# Mutating a nanobody against a cyanobacterial DUF1877 family protein

Target, a DUF1877 family protein from Cyanophyceae: MGTTIWVLSKSKMTEGDDLDHSALFYAVEMLDPICEKLGLVKLSSFLDWTDFNINMSEDEEFPDEDTLRDTTSWFSPSEALPMLRALREYVKNSESERKSLFEQGKEHLSEELIEDLEDCIAKVEQISADGDLFHFCVVM

Starting nanobody, numbered sequentially along the chain: QLQLVESGGGLVQAGGSLRLSCTASGSVFPMGWFRQGPGKEREFVAYIDWPNGNTYYADSVKGRFTISRDNAKNTLYLQMNSLKSEDTAVYYCAAASFSDGGQPVWGKGTRVTVSS

Predicted starting complex, target first:
């Protein structure tokens, strides 16, 4: 039972992504320095932790969708897409580099990382085509 | 492994102020404050996300509490002003770590008692 990332659009919220991107989540800490080295915005800049923090609460009242839409951070796809595409190329370039992004015992996630990035890029590209905003929702 | 140590709790009169601190032993991402009042469920108070520094507050504390972080000291703060008896609780610091699959890490808590 692991924490994951969903791609949400501001207009559609949870309807915009019903797939987990857990390999991407596990790799964020190691991918951020790569973003910096490449002169790109960090992947973690686009994470939204609101759902994660609500789930750490024992108070079972969950804000409705309109409240979440209006109180969380949303980002332009154009800010993220160059970084996401660069990361995709980076992780595809070397299997050993890709595996090094994961802790011992989790190296098998390295292939899923490519799939996660490609799916996230496709979703963020669609959100851009829709003229909408997005964030990466961290979900427990 | 990540450890969180809270301090700064105590007894204060209603209308007073108190500042809580939480020091992390390693790299953390979002850090937040939660509280559990007598006979109540643990509830969200405030958090600050990394690296953007965006802050979020529960409605019950907006305008009275301020969360902040000193990245050089790896320390999270909660400035609590205009305290009310309803703010009486054990206050917990929490953070997430990517390396543990995003499992939240909790401090042991610091008690705040607001007397009337």
């Amino acid at each position: 039972m692991g924490t994951t990332i969903w791609v949400l659009s501001k207009s559609k919220m949870t309807e915009g992504d019903d797939l987990d991107h857990s390999a991407l989540f596990y790799a964020v800490e190691m991918l951020d320095p790569i973003c910096e080295k490449l002169g790109l915005v960090k992947l973690s800049s686009f994470l939204d932790w609101t759902d994660f923090n609500i789930n750490m609460s024992e108070d079972e009242e969950f804000p409705d969708e309109d409240t979440l839409r209006d109180t969380t951070s949303w980002f332009s796809p154009s800010e993220a897409l160059p970084m996401l595409r660069a990361l995709r190329e980076y992780v595809k370039n070397s299997e050993s580099e890709r595996k090094s992004l994961f802790e011992q015992g989790k190296e098998h996630l390295s292939e899923e990382l490519i799939e996660d990035l490609e799916d996230c890029i496709a979703k963020v590209e669609q959100i851009s085509a829709d003229g909408d905003l997005f964030h990466f929702c961290v979900v427990m | 492994q990540l450890q969180l140590v809270e301090s700064g709790g105590g007894l204060v009169q209603a209308g007073g102020s108190l500042r809580l601190s939480c020091t992390a032993s390693g790299s953390v991402f979002p850090m937040g404050w939660f509280r559990q009042g007598p006979g109540k469920e643990r509830e969200f108070v405030a958090y600050i996300d990394w690296p953007n520094g965006n802050t979020y507050y529960a409605d019950s504390v907006k305008g009275r509490f301020t969360i902040s972080r000193d990245n050089a000291k790896n320390t999270l703060y909660l400035q609590m002003n205009s305290l009310k008896s309803e703010d009486t609780a054990v206050y917990y610091c929490a953070a997430a770590s990517f390396s543990d699959g995003g499992q939240p890490v909790w401090g042991k808590g610091t008690r705040v008692t607001v007397s009337s």

Every structure and outcome below is a computed prediction, and none was measured in a laboratory.

## Trial 1: P104Y

P104Y scored below the starting design, which remained the reference. Binder P104 had rested against target F52, M56 and M140. Tyrosine may have fitted this hydrophobic patch less well, but the variant could not be placed reliably, so the cause was uncertain.

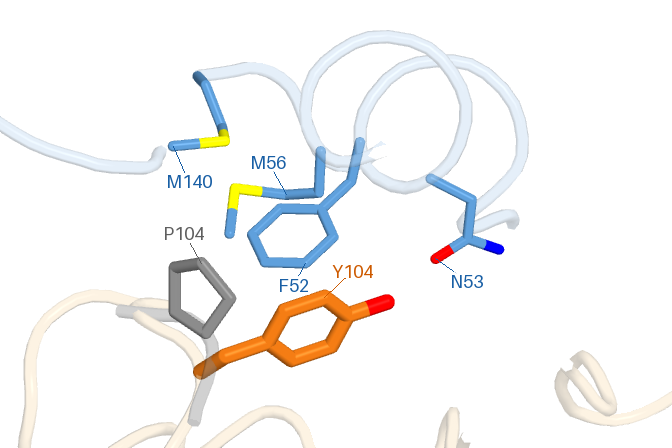
P104Y near target F52, M56 and M140, with the old side chain gray, the new one orange and target residues blue. Dashes in these pictures mark polar contacts in a single prediction; the text goes by what most predictions agree on, which may be fewer bonds.

## Trial 2: P30V+N54T

P30V+N54T was predicted to bind more weakly than the reference and was dropped. Binder P30 had touched target W49, while binder N54 had hydrogen-bonded to target S73. With no dependable pose and two simultaneous mutations, neither could be singled out.

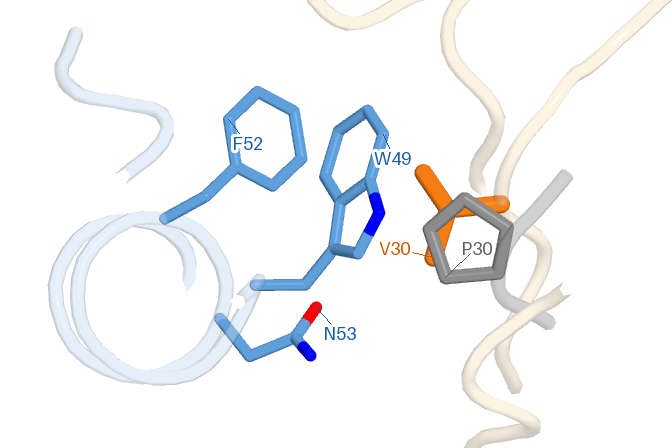
P30V beside target W49, F52 and N53.

## Trial 3: Y47L+P104A

Y47L+P104A was inferior by the score, leaving the reference unchanged. Binder Y47 had packed against target W49, T50 and N53 and hydrogen-bonded to T50. Leucine lacks tyrosine's ring and hydroxyl, and alanine offers the target's hydrophobic patch less surface than proline. Either loss could have mattered, although the variant's placement was unresolved.

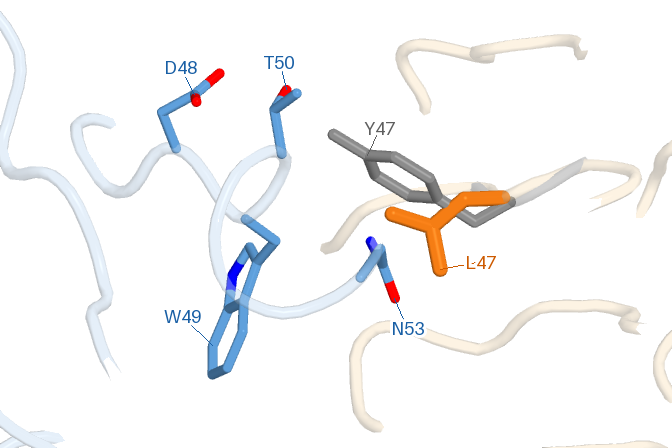
Y47L, overlaid on the earlier design's pose, with target W49, T50 and N53.

## Trial 4: P30V+G101D

P30V+G101D scored far above the reference and replaced it. Binder V30 kept proline's contact with target W49. At binder position 101, backbone hydrogen bonding moved from target T3 to target Y26.

Packing also changed elsewhere. Binder F44 reached target N53, and binder Y56 reached target T50 and I54, while some packing against target S45, L47 and M140 disappeared. The gain may have come from this broader resettling, and neither mutation could claim it alone.

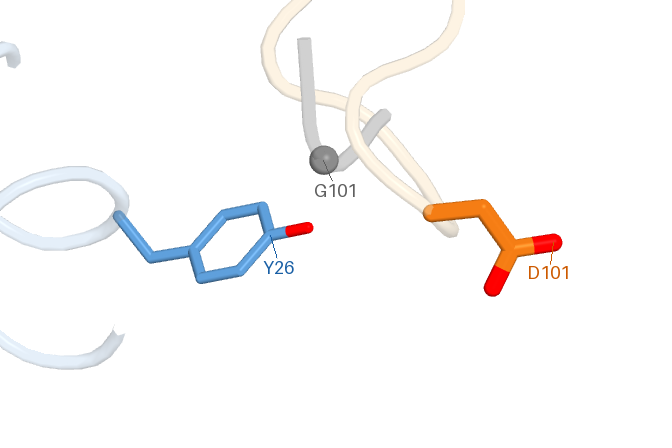
G101D next to target Y26.

## Trial 5: A96V

A96V was predicted to bind far more weakly than the new reference and was discarded. Both alanine and valine contacted target W49 and F52, but binder Y56 lost target I54. The branched side chain perhaps needed more room than the aromatic rings allowed, disturbing the fit farther away.

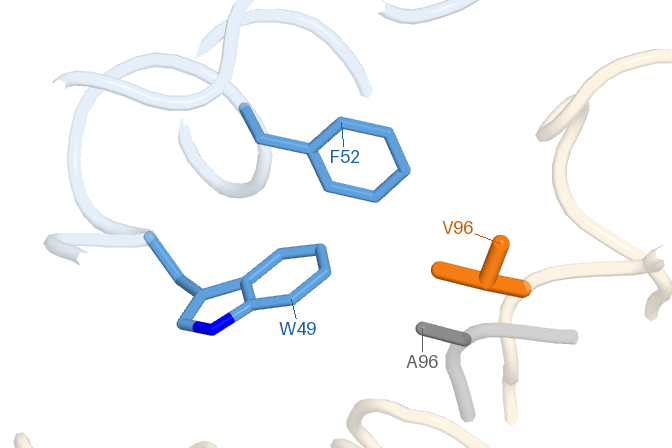
A96V against target W49 and F52.

## Trial 6: Y56Q

With Y56Q, the design scored far below the reference, which was retained. The binder's tyrosine had lain against target T50, I54 and T71. Glutamine instead hydrogen-bonded to T50 and the T71 backbone. Meanwhile, binder F44 lost target N53, and binder Y47 lost its bond to the target T50 backbone. New polar contacts apparently could not replace the ring's broad packing.

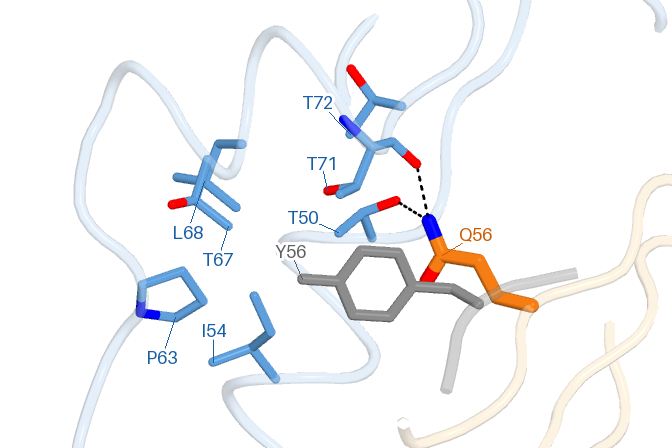
Y56Q among target T50, I54, T71 and T72.

## Trial 7: Y56M

Y56M was inferior to the reference by the score and was not kept. Methionine preserved the contact with target T50 but gave up I54 and T71. This suggested that a flexible hydrophobic chain was an incomplete substitute for a flat ring.

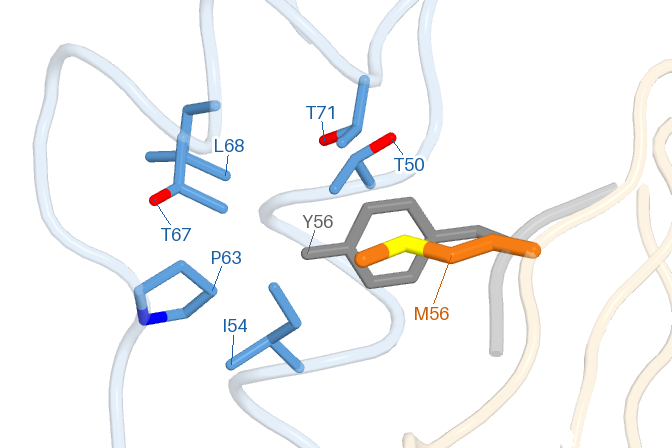
Y56M near target T50, I54 and T71.

## Trial 8: Y47N+N52S

Predicted binding was far weaker with Y47N+N52S, so the reference stood. Binder Y47 had engaged target W49, T50 and N53, while binder N52 had touched target S45 and hydrogen-bonded to its backbone. The shorter replacements might have fallen short of these partners, but no trustworthy pose emerged to show it.

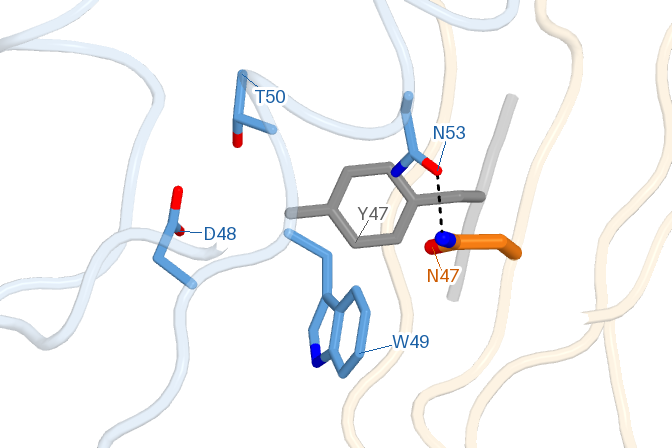
Y47N with target D48, W49, T50 and N53.

## Trial 9: V30S+F98Y

V30S+F98Y scored far below the reference and was set aside. Binder S30 still touched target W49. Binder F98 had contacted target F25 and W49, whereas Y98 left W49 and lay against F25, Y26, V28 and E29. Binder S27 also gained a hydrogen bond to target E29. Poorer hydrophobic cover for W49 was a plausible cause, to which either mutation could have contributed.

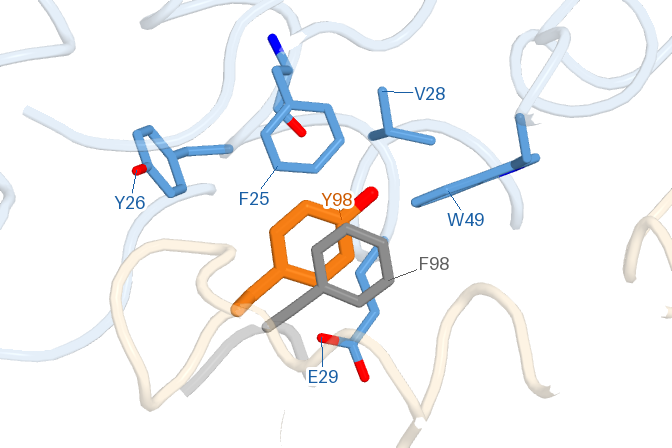
F98Y among target F25, Y26, V28, E29 and W49.

## Trial 10: F29Y

F29Y was predicted to bind more tightly and became the reference, carrying P30V+G101D with it. The binder's ring kept its contacts with target E29, S44 and W49, and tyrosine added a hydrogen bond to target D32. A hydroxyl is a good donor for a carboxylate, so the benefit probably came from adding that bond without sacrificing packing.

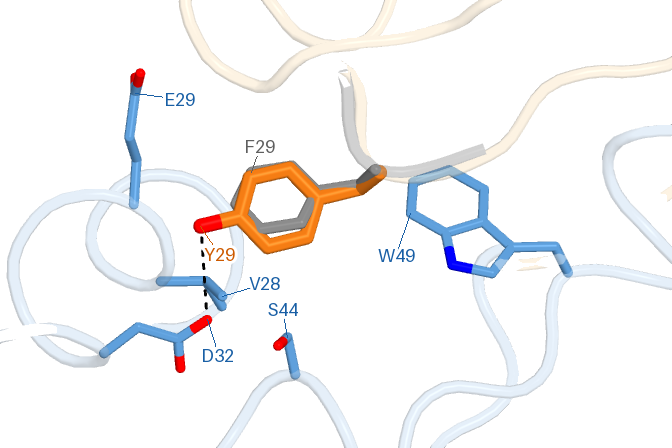
F29Y beside target E29, D32, S44 and W49.

## Trial 11: D101L+P104Y

D101L+P104Y scored about level with the reference and was not adopted. In that reference, binder D101 had a salt bridge to target K106, a backbone hydrogen bond to target T3 and packing against target Y26. Leucine kept only the packing.

Binder Y104 retained target F52 and M56 and added a hydrogen bond to target N53, but binder A96 lost target W49 and binder W106 lost target M56. Gains and losses may have cancelled. Since P104Y alone had lowered the starting design's score, its effect seemed to depend on the surrounding sequence.

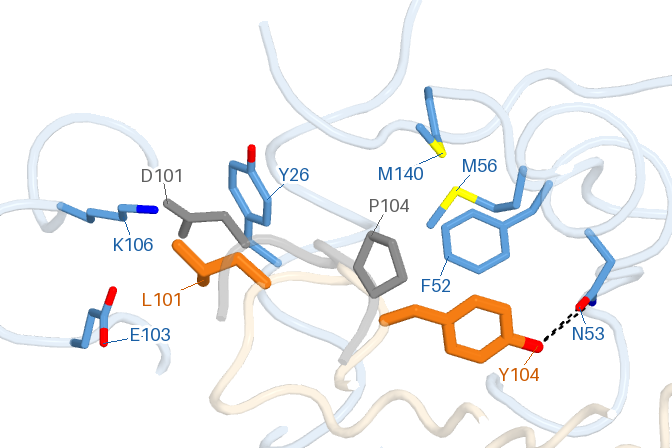
D101L+P104Y with target Y26, F52, N53, M56 and K106.

## Trial 12: Y47F+F98S

By the score, Y47F+F98S was far inferior, and the reference held. Without the hydroxyl, binder F47 made no hydrogen bonds to target T50, and it also lost target W49. Binder S98 kept target F25 and bonded to the target E29 backbone, but no longer packed against V28, E29 or W49. Both mutations thus withdrew a ring from W49, a likely cost that could not be divided between them.

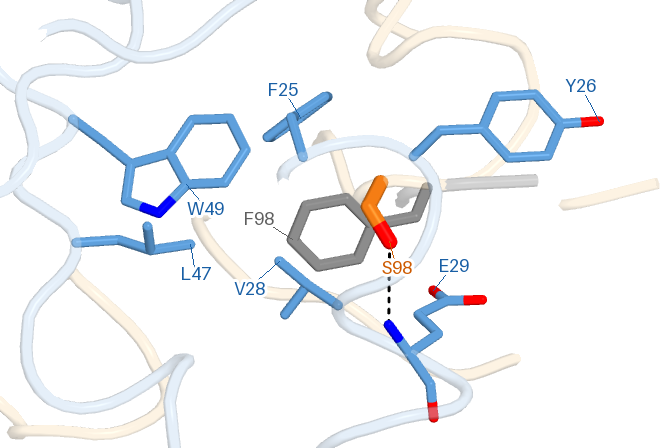
F98S near target F25, V28, E29 and W49.

## Trial 13: Y56A

Y56A was predicted to bind far more weakly than the reference and was rejected. Binder Y56 had spanned target T50, I54, T71 and T72, whereas alanine made no lasting contact. Binder F44 and Y47 lost contacts too, as with Y56Q, suggesting that the ring also helped seat its neighbours.

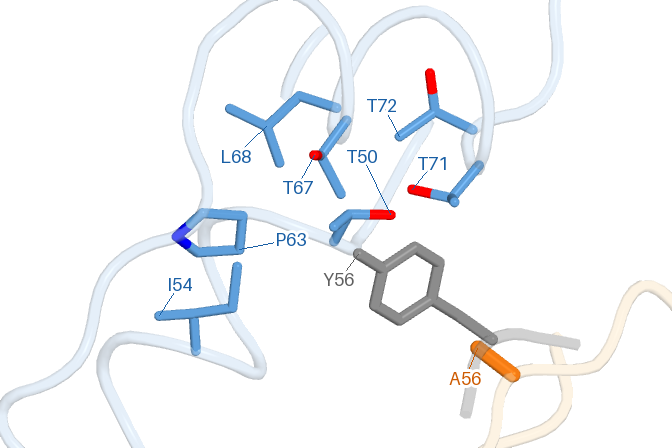
Y56A with target T50, I54, T71 and T72.

## Trial 14: S99N

S99N left the score essentially unchanged, and the reference kept its serine. Binder S99 had only grazed target E103, and asparagine merely brushed target E29. Exchanging small polar residues at such a peripheral position probably put little at stake.

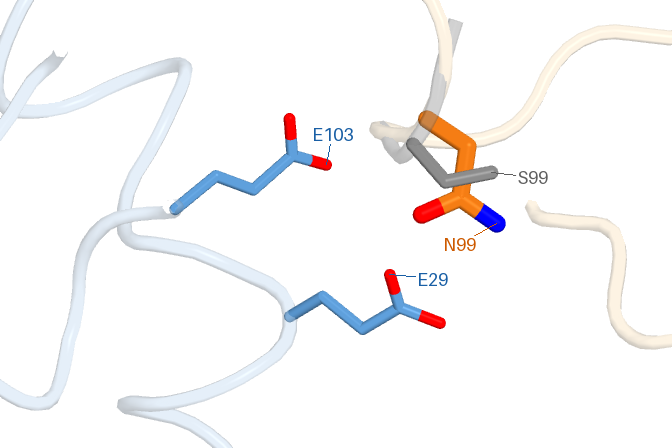
S99N near target E29 and E103.

## Trial 15: V30F

V30F scored below the reference and was not carried forward. Binder V30 had touched only target W49, while phenylalanine also reached F52, N53 and M56. However, binder F34 lost target N53, and binder Y47 lost its packing against target T50 and its bond to that residue's backbone. The larger ring seemed to gain contacts at its neighbours' expense.

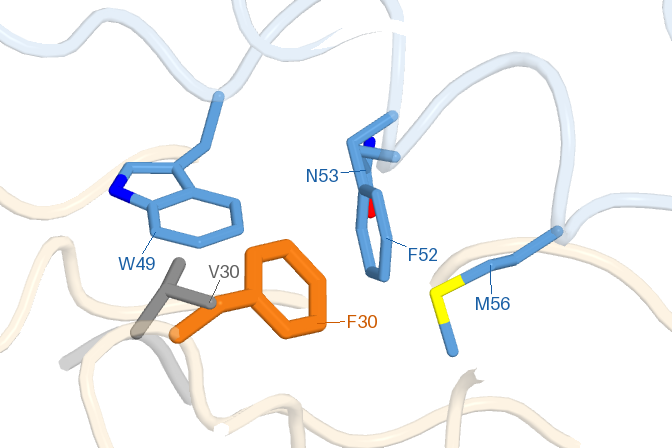
V30F against target W49, F52, N53 and M56.

## The final design: F29Y+P30V+G101D

The best design was the reference established in trial 10. It scored far above the start, and its interface was predicted with moderate confidence.

Final sequence: QLQLVESGGGLVQAGGSLRLSCTASGSVYVMGWFRQGPGKEREFVAYIDWPNGNTYYADSVKGRFTISRDNAKNTLYLQMNSLKSEDTAVYYCAAASFSDDGQPVWGKGTRVTVSS

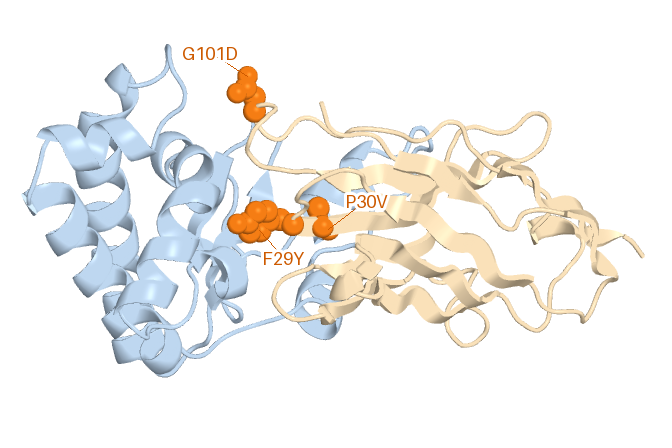
The final complex, with the target pale blue, the binder pale orange and the side chains of F29Y+P30V+G101D as orange spheres.

## What this target wants from a binder

The predictions favored hydrophobic cover around target W49, supplied by rings at binder Y29, Y47 and F98 and compact side chains at V30 and A96. Tyrosine suited positions where its hydroxyl had a partner: target D32 for binder Y29, and target T50 for binder Y47. Binder Y56 provided broad packing that glutamine, methionine and alanine all failed to match. The evidence for Y47 and F98 was less direct, since they changed only in paired mutations.

Around this core, binder F34, P104 and W106 contacted target M56. Binder R42 formed a salt bridge with target E58, as did binder D101 with target K106, although neither charge was tested alone.

The predictions argued against extra bulk at binder positions 30 and 96, removing the rings at 47, 56 and 98, and trading packing for hydrogen bonds. They favored adding a polar contact where the existing fit was preserved.